# Antibody variants against a Mammaliicoccus VRR-NUC domain-containing protein

The target is a VRR-NUC domain-containing protein from Mammaliicoccus.

Target sequence: MAGPEKKVELAIIKWLESYNGKDGPPYHTVVYKIHGGSQFQKSGIPDILCSYFGHFVAIEVKRPDGKGELSTNQIINLIKINMSGGIGIVAKSLDEVKQRLSEHGIYKPNPETYASRSTQRITEEHINGFRDI

Starting Fv, with heavy chain (HC) and light chain (LC) each numbered sequentially: VH: EVQLQESGPSLVKPSQTLSLTCSVTGDSVTSDDWSWIRKFPGNKLEYMGYIKDNGYIYYHPSLKSRISITRDTSKNQYYLQLNSVTTEDTATYYCARGDLEYWGQGTSVTVSS VL: DIVLTQSPATLSVTPGDSVSLSCRASQSVEFFLHWYQQKSHESPRLLIKYADDRESGIPSRFSGSGSGTDFTLSINSVETEDFGMYFCQQDDDKPYTFGGGTKLEIK

Predicted starting complex, target first:
């Protein structure tokens, strides 16, 4: 059974994916869950990295009870993300994630307009190029 | 405290459009996701769809061709419209807040000639 | 679609008995499985979220367990106010679905 932090993490992922169609378009978010790796993996990578309606969002999930501190590397990574124009978030709950995204004034695109700017057309060209071999 | 109240007709004729209103108090319809659920005779529940805080909408695939969920932020209400109803749409209809921890009281709708 | 199968369909008990209600999913829903109670003439009430997290205000005699495909709602020492319908619901994958329910009734 996953601990409290893991349940919050998965709730956030489910919420982010709830903007997407089942088994196909639309894709308003792309979500990557970062698992702990070997001792040689870079430390401090946020738990969740995602594209959220065209914005780079990185989320460090903390326990709902407030236990646990950010490591130095976690703090540095979040600072770098924010300075580069991304959105670094520390949250104990899904509600905090929603609040932080709202504070950033995240673009709320018309789905038709946003989908027409997707990279899908470019991706199809890459796939077709490989198949011409 | 969050309260939800469904309103609309209790009887609708086949082939007509069912229109229901959910009035929300104690919270804003733009602060969370809002759902419609129905309960058929025989205690079968169906999750019909939701509207998200930013207006993105999801519909159950079986209803997609005839369902509409909308909202009016100035009235703090959201709506269900179900077109071309049949007797199989007879159910108790509930509105609910996105995590389904707050439900309306439910409104019974019969589709009959 | 993920099918949630609840058993038994009906459970007849005397107040004071302890009971377990089963919900099985046709594929893993991890812990995105929630339990609701619905009494006669009332709307559903959330009891347990995320398999085992009791909702605020729900008596401690209610508990949930399981993950993946097999989930259990336990009621320790049933009280007269507990009789009614119990539903499980998953929101891991669309469309979100409910189980067929278990009716808890007085023997």
């Amino acid at each position: 059974m996953a601990g409290p932090e893991k349940k919050v993490e998965l709730a956030i992922i489910k919420w982010l994916e709830s903007y997407n169609g089942k088994d196909g378009p639309p894709y308003h978010t792309v979500v990557y869950k970062i698992h702990g790796g070997s001792q040689f993996q870079k430390s401090g990578i946020p738990d969740i990295l995602c594209s959220y309606f065209g914005h780079f969002v990185a989320i460090e999930v903390k326990r709902p009870d407030g236990k646990g501190e950010l490591s130095t590397n976690q703090i540095i990574n979040l600072i770098k993300i924010n300075m580069s124009g991304g959105i670094g978030i520390v949250a104990k709950s899904l509600d905090e994630v929603k609040q932080r995204l709202s504070e950033h004034g995240i673009y709320k695109p018309n789905p038709e307009t946003y989908a027409s700017r997707s990279t899908q057309r470019i991706t199809e060209e890459h796939i077709n190029g490989f198949r011409d071999i | 405290e969050v309260q939800l109240q469904e309103s609309g007709p209790s009887l609708v004729k086949p082939s007509q459009t069912l229109s229901l209103t959910c009035s929300v108090t104690g919270d804003s319809v733009t602060s969370d996701d809002w759902s419609w659920i129905r309960k058929f005779p025989g205690n079968k529940l169906e999750y019909m769809g939701y509207i998200k805080d930013n207006g993105y909408i999801y519909y159950h695939p079986s209803l997609k061709s005839r369902i509409s969920i909308t909202r009016d932020t100035s009235k703090n209400q959201y709506y269900l419209q179900l077109n071309s109803v049949t007797t199989e749409d007879t159910a108790t209809y509930y509105c609910a807040r996105g995590d389904l921890e707050y439900w309306g009281q439910g409104t019974s709708v019969t589709v009959s000639s | 679609d993920i099918v949630l199968t609840q058993s038994p369909a009906t459970l007849s008990v005397t107040p004071g008995d302890s009971v377990s209600l089963s919900c099985r999913a046709s594929q893993s829903v991890e812990f995105f499985l929630h339990w609701y109670q619905q009494k006669s003439h009332e709307s559903p009430r959330l009891l347990i979220k995320y398999a085992d997290d009791r909702e605020s205000g729900i008596p401690s005699r209610f508990s949930g367990s399981g993950s993946g495909t097999d989930f259990t709602l336990s009621i320790n020492s049933v009280e007269t106010e507990d009789f009614g319908m119990y539903f499980c619901q998953q929101d891991d994958d669309k469309p979100y679905t409910f189980g067929g329910g278990t009716k808890l009734e007085i023997k």

All structures and changes in binding described here come from prediction, not from measurement.

## 1. LC Asp52Gln

LC Asp52Gln is predicted to impair binding severely. In the starting design, this CDR-L2 aspartate forms a salt bridge with Lys7 on a target helix, and the variant has no reliable placement on the target. Glutamine can hydrogen bond but has no charge, so the loss of that ion pair is the likely cause.

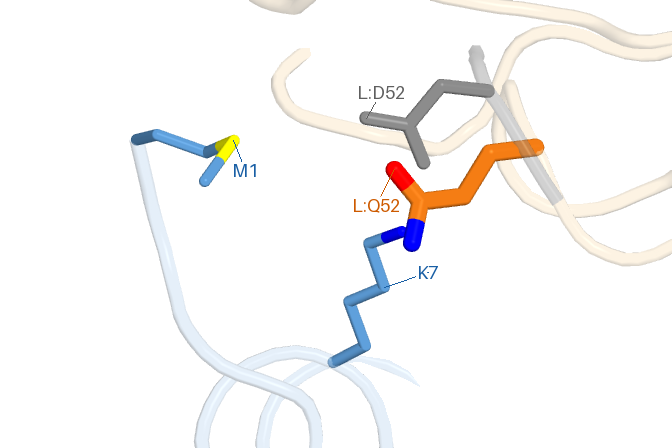
LC Asp52Gln near target Met1 and Lys7, with the old side chain in gray, the new one in orange and target residues in blue. These views use one predicted model apiece and draw its polar contacts as dashes; the discussion ignores those that don't recur across predictions.

## 2. LC Pro95Gly

With LC Pro95Gly, computed binding drops sharply. The proline makes no consistent contact with the target and the variant's pose is uncertain, so contacts do not explain the result. Possibly the rigid ring shapes CDR-L3, where LC Asp93 and Lys94 engage target Lys22, and glycine leaves the loop too flexible.

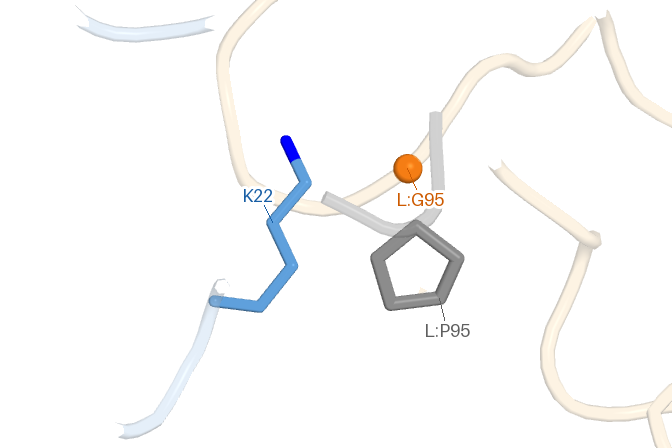
LC Pro95Gly shown with target Lys22.

## 3. LC Glu30Gly, Phe32Asp and Asp53Asn

Together, LC Glu30Gly, Phe32Asp and Asp53Asn come out far behind in the prediction. LC Glu30 only grazes target Leu10, but LC Phe32 lies against target Leu10 and Lys14, and LC Asp53 pairs with target Lys7. No dependable complex emerges. Putting a carboxylate on a nonpolar patch and neutralizing a salt bridge could both be costly, though their effects cannot be separated here.

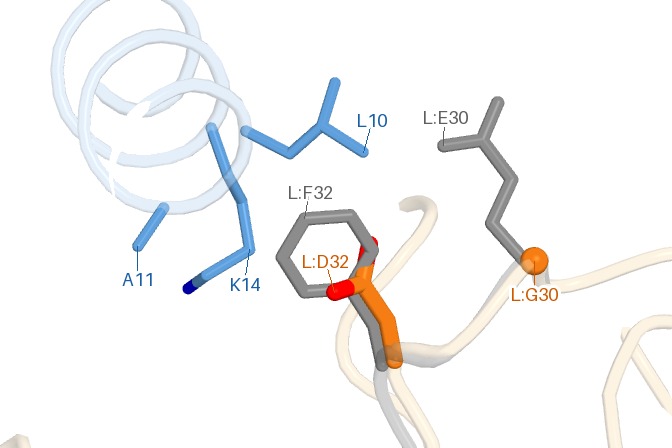
LC Phe32Asp and Glu30Gly laid onto the earlier design's pose, beside target Leu10, Ala11 and Lys14.

## 4. HC Lys52Asn

HC Lys52Asn is predicted to weaken binding greatly. This CDR-H2 lysine hydrogen bonds to target Ser18 and rests against both Ser18 and Tyr19. With asparagine, the antibody finds no clear position. The replacement is still polar, but it probably lacks the reach to preserve those contacts, and it gives up the positive charge.

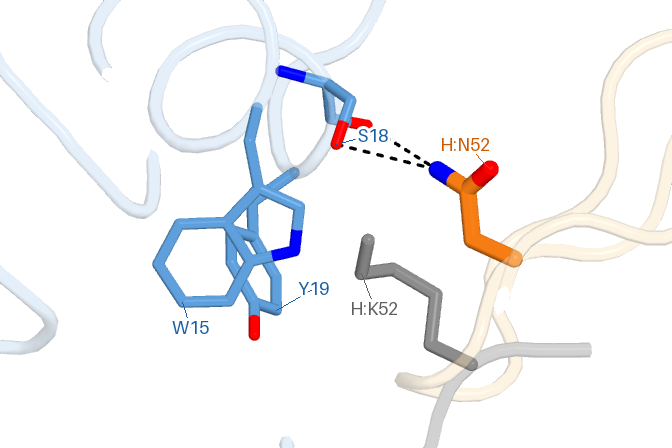
HC Lys52Asn with target Trp15, Ser18 and Tyr19.

## 5. HC Asn54Trp

Computed binding falls steeply with HC Asn54Trp. The asparagine sits in CDR-H2 against target Tyr19 and Lys108. The variant cannot be placed with confidence, but a large indole may simply be too bulky for a site that holds a small amide.

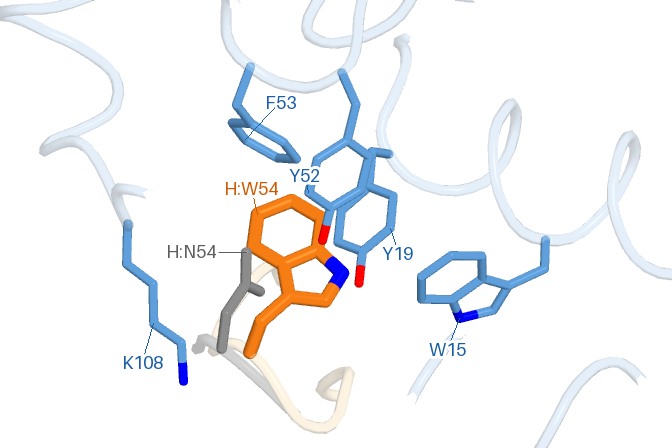
HC Asn54Trp overlaid on the earlier design's pose, among target Trp15, Tyr19, Tyr52, Phe53 and Lys108.

## 6. HC Lys52Asp

HC Lys52Asp finishes far behind the starting design in the prediction, with no well-defined binding mode. Aspartate shortens the side chain, reverses its charge and removes the donor that served target Ser18. Since neutral asparagine also fares badly, the negative charge is unlikely to be the whole explanation.

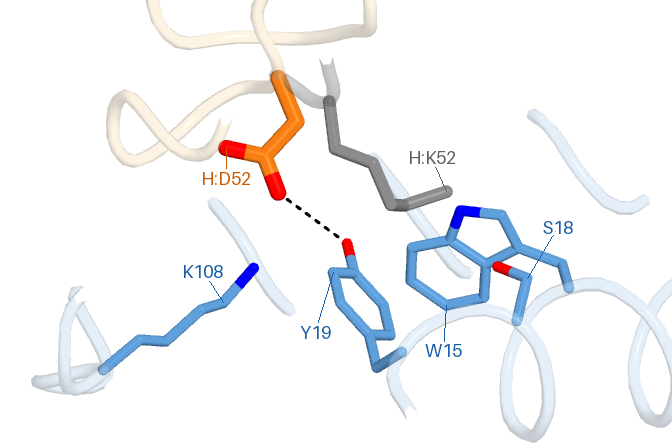
HC Lys52Asp near target Trp15, Ser18, Tyr19 and Lys108.

## 7. HC Asp53Glu, Asn54Gly and Tyr56Asp

The combination of HC Asp53Glu, Asn54Gly and Tyr56Asp is predicted to impair binding heavily. All the original residues touch target Tyr19: HC Asp53 hydrogen bonds to it, HC Asn54 leans on it, and HC Tyr56 covers it along with target Pro26 and His28. The new pose is unresolved. Losing the aromatic ring is a plausible cause, but no single mutation can be blamed.

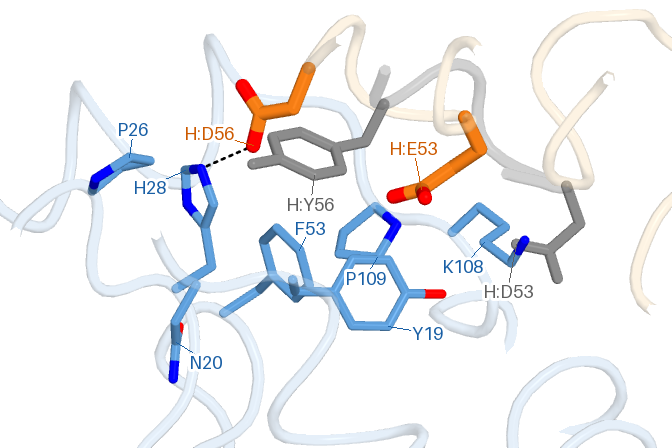
HC Tyr56Asp and Asp53Glu with nearby target residues, including Tyr19, Pro26, His28 and Lys108.

## 8. LC Asp91Gln

LC Asp91Gln sends computed binding far down. This CDR-L3 aspartate nestles against target Lys14 and forms a salt bridge with it, whereas the glutamine variant yields no trustworthy complex. As at LC position 52, a neutral amide seems a poor substitute for an acid facing one of this helix's lysines.

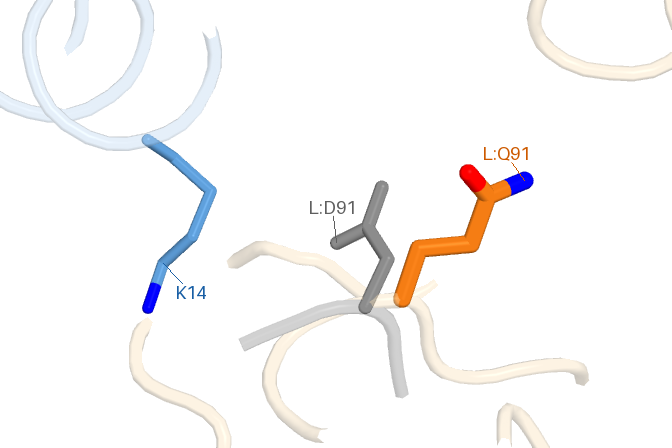
LC Asp91Gln beside target Lys14.

## 9. LC Phe31Asn

A large loss of binding is predicted for LC Phe31Asn. The CDR-L1 phenylalanine covers target Ala2, Lys7 and Leu10, a largely nonpolar surface once the lysine's carbon chain is included. The variant has no settled pose. Asparagine is presumably too small and polar to bury that patch.

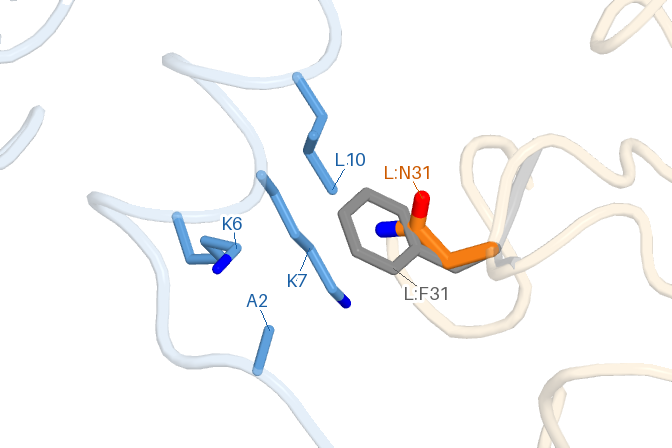
LC Phe31Asn superimposed on the earlier design's pose, near target Ala2, Lys6, Lys7 and Leu10.

## 10. HC Lys52Met, HC Asp53Met and LC Phe31Lys

HC Lys52Met, HC Asp53Met and LC Phe31Lys together come out far behind in the prediction, and the complex is poorly defined. The methionines remove the polar groups that bond to target Ser18 and Tyr19. The new LC lysine replaces the ring over target Leu10 and could bring positive charge near target Lys7. Any of these might account for the decline.

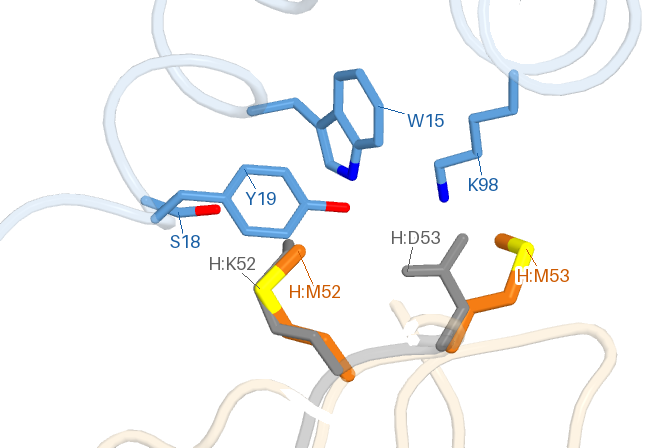
HC Lys52Met and Asp53Met laid onto the earlier design's pose, with target Trp15, Ser18, Tyr19 and Lys98.

## 11. HC Lys52Leu

Computed binding goes down substantially with HC Lys52Leu, which also leaves the antibody without a convincing placement. Leucine offers nonpolar surface for target Tyr19 but cannot hydrogen bond to Ser18. Taken with the other replacements, this suggests that the position needs length and a donor tip together, perhaps a positively charged one.

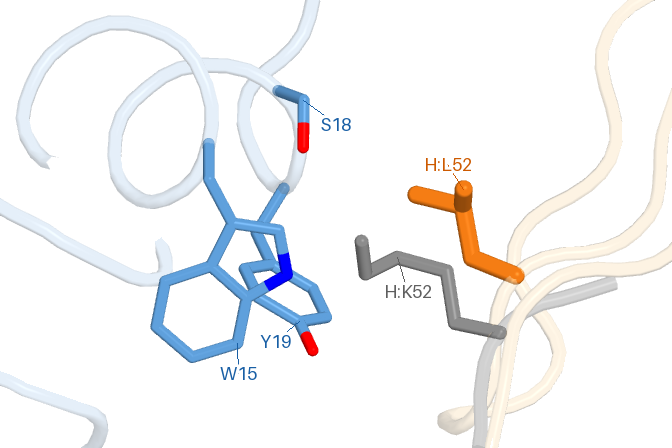
HC Lys52Leu next to target Trp15, Ser18 and Tyr19.

## 12. HC Asn54Val

HC Asn54Val is predicted to impair binding, though less drastically than tryptophan does here. Whether contact with target Tyr19 and Lys108 survives is unclear, because the pose is uncertain. Valine is close to asparagine in size, so its branching or lack of polarity may be the trouble. The starting design remains the best design so far.

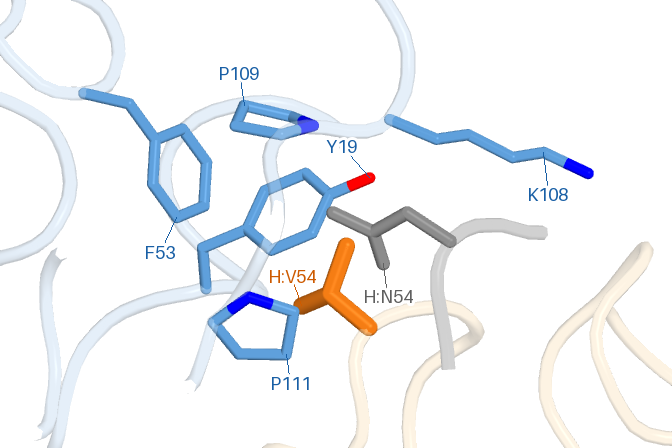
HC Asn54Val near target Tyr19, Phe53, Lys108, Pro109 and Pro111.

## 13. HC Asp53Pro

HC Asp53Pro comes out ahead in the prediction. The aspartate's hydrogen bond to target Tyr19 gives way to contact between the proline ring and target Trp15. In CDR-H1, HC Asp33 gains a hydrogen bond to Trp15, and HC Asp32 meets target Lys98, although it also approaches the like-charged target Asp95. HC Tyr56 loses target Pro26, and LC Asp91 no longer lies snugly against target Lys14.

These scattered changes suggest that the antibody sits a little differently, perhaps because proline stiffens CDR-H2 and suits the nonpolar surface. The mutation is carried forward.

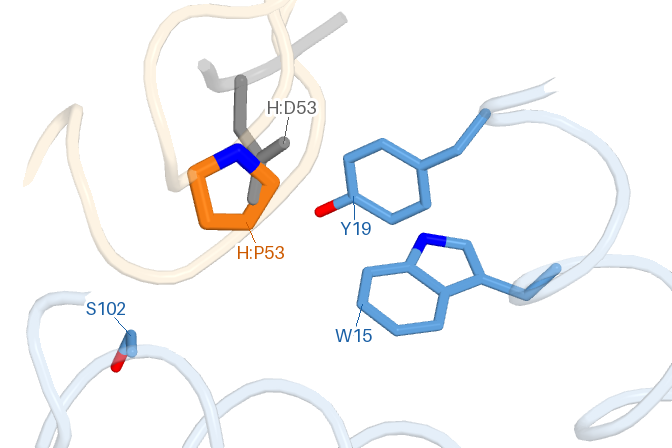
HC Asp53Pro with target Trp15, Tyr19 and Ser102.

## 14. LC Phe31Met

LC Phe31Met is predicted to improve binding further. In the best design so far, the phenylalanine touches only target Leu10, while methionine reaches both Leu10 and Lys7. A flexible, nonpolar chain may follow this helix surface better than a rigid ring. Given the result with asparagine, the position appears to need hydrophobic contact but not aromaticity. Methionine is kept alongside HC Pro53.

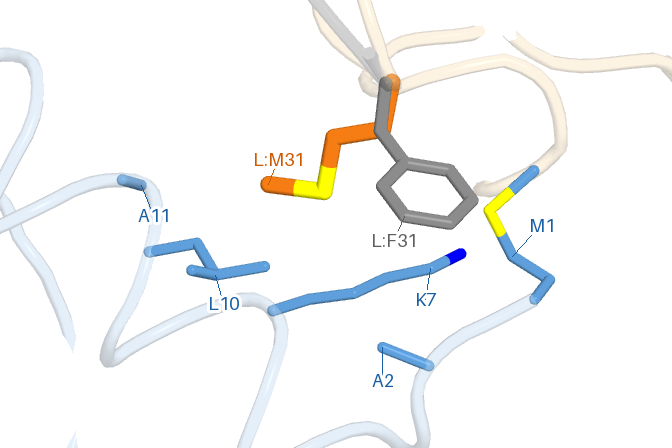
LC Phe31Met near target Met1, Ala2, Lys7, Leu10 and Ala11.

## 15. HC Pro53Tyr, Asn54Met and Tyr56Phe

With HC Pro53Tyr, Asn54Met and Tyr56Phe, computed binding falls far below that of the best design so far. There, HC Pro53 contacts target Trp15 and Ser102, and HC Tyr56 lies against target Tyr19, His28 and Tyr107. HC Asn54 touches target Tyr19, Phe53 and Gly105, and hydrogen bonds to target Tyr52 and the backbone of Gly105 and Tyr107.

The variant has no reliable pose. It adds bulk, loses the proline's constraint and strips away polar groups, so the cause cannot be narrowed to one mutation.

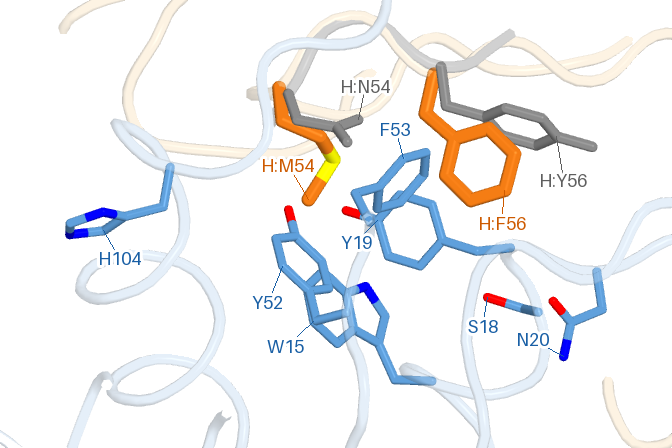
HC Asn54Met and Tyr56Phe overlaid on the earlier design's pose, with target residues including Trp15, Tyr19, Tyr52 and Phe53.

## 16. HC Asp32Asn, HC Lys52Arg and LC Lys94Thr

Computed binding goes up with HC Asp32Asn, HC Lys52Arg and LC Lys94Thr. HC Asp32 has a salt bridge to target Lys98 but sits close to target Asp95. Asparagine hydrogen bonds to both, plausibly relieving repulsion, while HC Asp33 picks up a salt bridge with Lys98.

HC Arg52 preserves the lysine's contacts with target Tyr19 and its bond to Ser18. It also lies along target Trp15 and bonds to its backbone, as befits a long side chain rich in donors. LC Thr94 retains the main-chain bond to target Lys22 but gives up the lysine's bonds to the backbone of target Ser18 and Asn20.

Elsewhere, HC Tyr56 gains a bond to the target Tyr19 backbone, while HC Tyr50, Pro53 and Asn54 lose contacts with target Ser18, Trp15 and Tyr19, respectively. All three mutations are carried forward, with the credit belonging to the set.

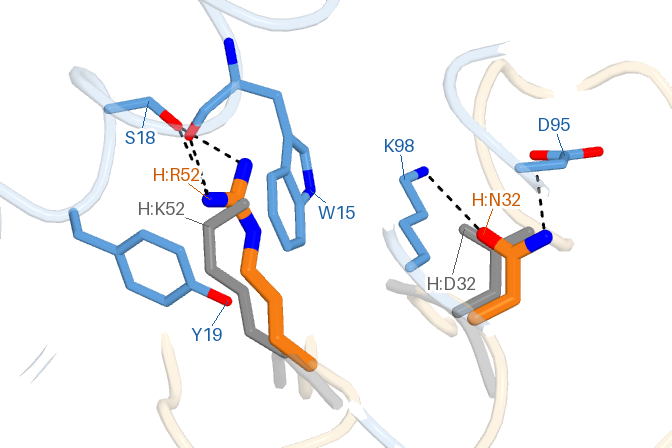
HC Lys52Arg and Asp32Asn with target Trp15, Ser18, Tyr19, Asp95 and Lys98.

## 17. HC Pro53Arg

HC Pro53Arg is predicted to impair binding severely. Proline touches target Ser102, and arginine reaches both Ser102 and Lys98. HC Asp99 gains a salt bridge to target Lys98 but comes close to target Asp95, and LC Met31 adds contact with target Ala11. Meanwhile, HC Asn32 loses its bonds to Asp95 and Lys98, and HC Asp33 no longer nestles against Lys98. A bulky cation beside that lysine probably disrupts the polar network, outweighing the new contacts. Proline stays.

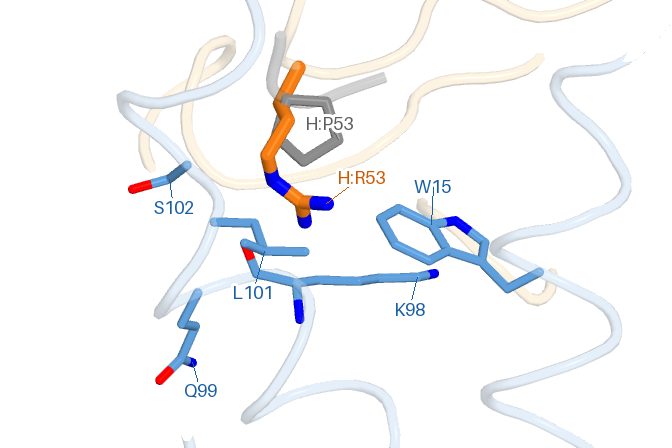
HC Pro53Arg among target Trp15, Lys98, Gln99, Leu101 and Ser102.

## What the predictions favor for this target

The best design overall is variant 16, which carries HC Asp32Asn, Lys52Arg and Asp53Pro with LC Phe31Met and Lys94Thr. It is predicted to bind far better than the starting design, through a confidently modelled interface.

Final sequence: VH: EVQLQESGPSLVKPSQTLSLTCSVTGDSVTSNDWSWIRKFPGNKLEYMGYIRPNGYIYYHPSLKSRISITRDTSKNQYYLQLNSVTTEDTATYYCARGDLEYWGQGTSVTVSS VL: DIVLTQSPATLSVTPGDSVSLSCRASQSVEMFLHWYQQKSHESPRLLIKYADDRESGIPSRFSGSGSGTDFTLSINSVETEDFGMYFCQQDDDTPYTFGGGTKLEIK

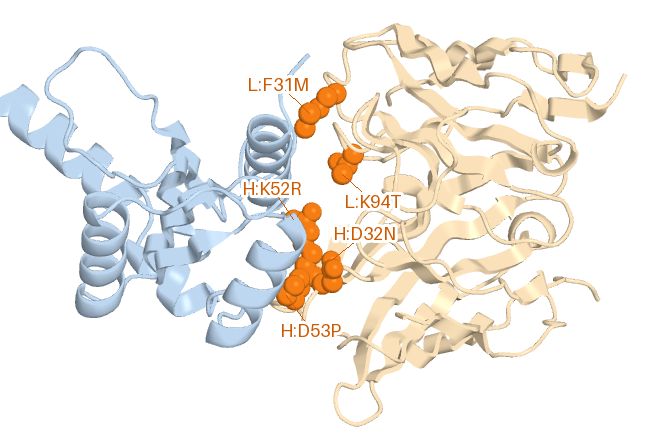
The whole final complex, with the target in pale blue, the binder in pale orange and side chains that differ from the start as orange spheres.

On the light chain, the predictions favor acids facing the target's lysines: LC Asp52 and Asp53 at Lys7, LC Asp92 at Lys14 and LC Asp93 at Lys22. LC Asp91, the original partner of Lys14, also tolerates glutamine poorly. Hydrophobic LC Met31 and Phe32 cover the adjoining target patch around Leu10, and LC Pro95 is worth keeping despite making no steady contact.

On the heavy chain, they favor a long, positively charged donor at position 52 for target Trp15, Ser18 and Tyr19. Beside it belong a compact Pro53 near target Ser102, a small polar Asn54 bonding to target Tyr52, and an aromatic Tyr56 over target Tyr19 and His28. The target's Asp95 and Lys98 are met by neutral HC Asn32, with HC Arg97 and Asp33 supplying the respective countercharges, although HC Glu101 remains close to Asp95.

The changes to avoid are neutralizing LC Asp52 or Asp91, putting small polar residues on the Leu10 patch, shortening HC position 52 or removing its donor, placing a bulky cation at HC position 53, and making HC position 54 hydrophobic.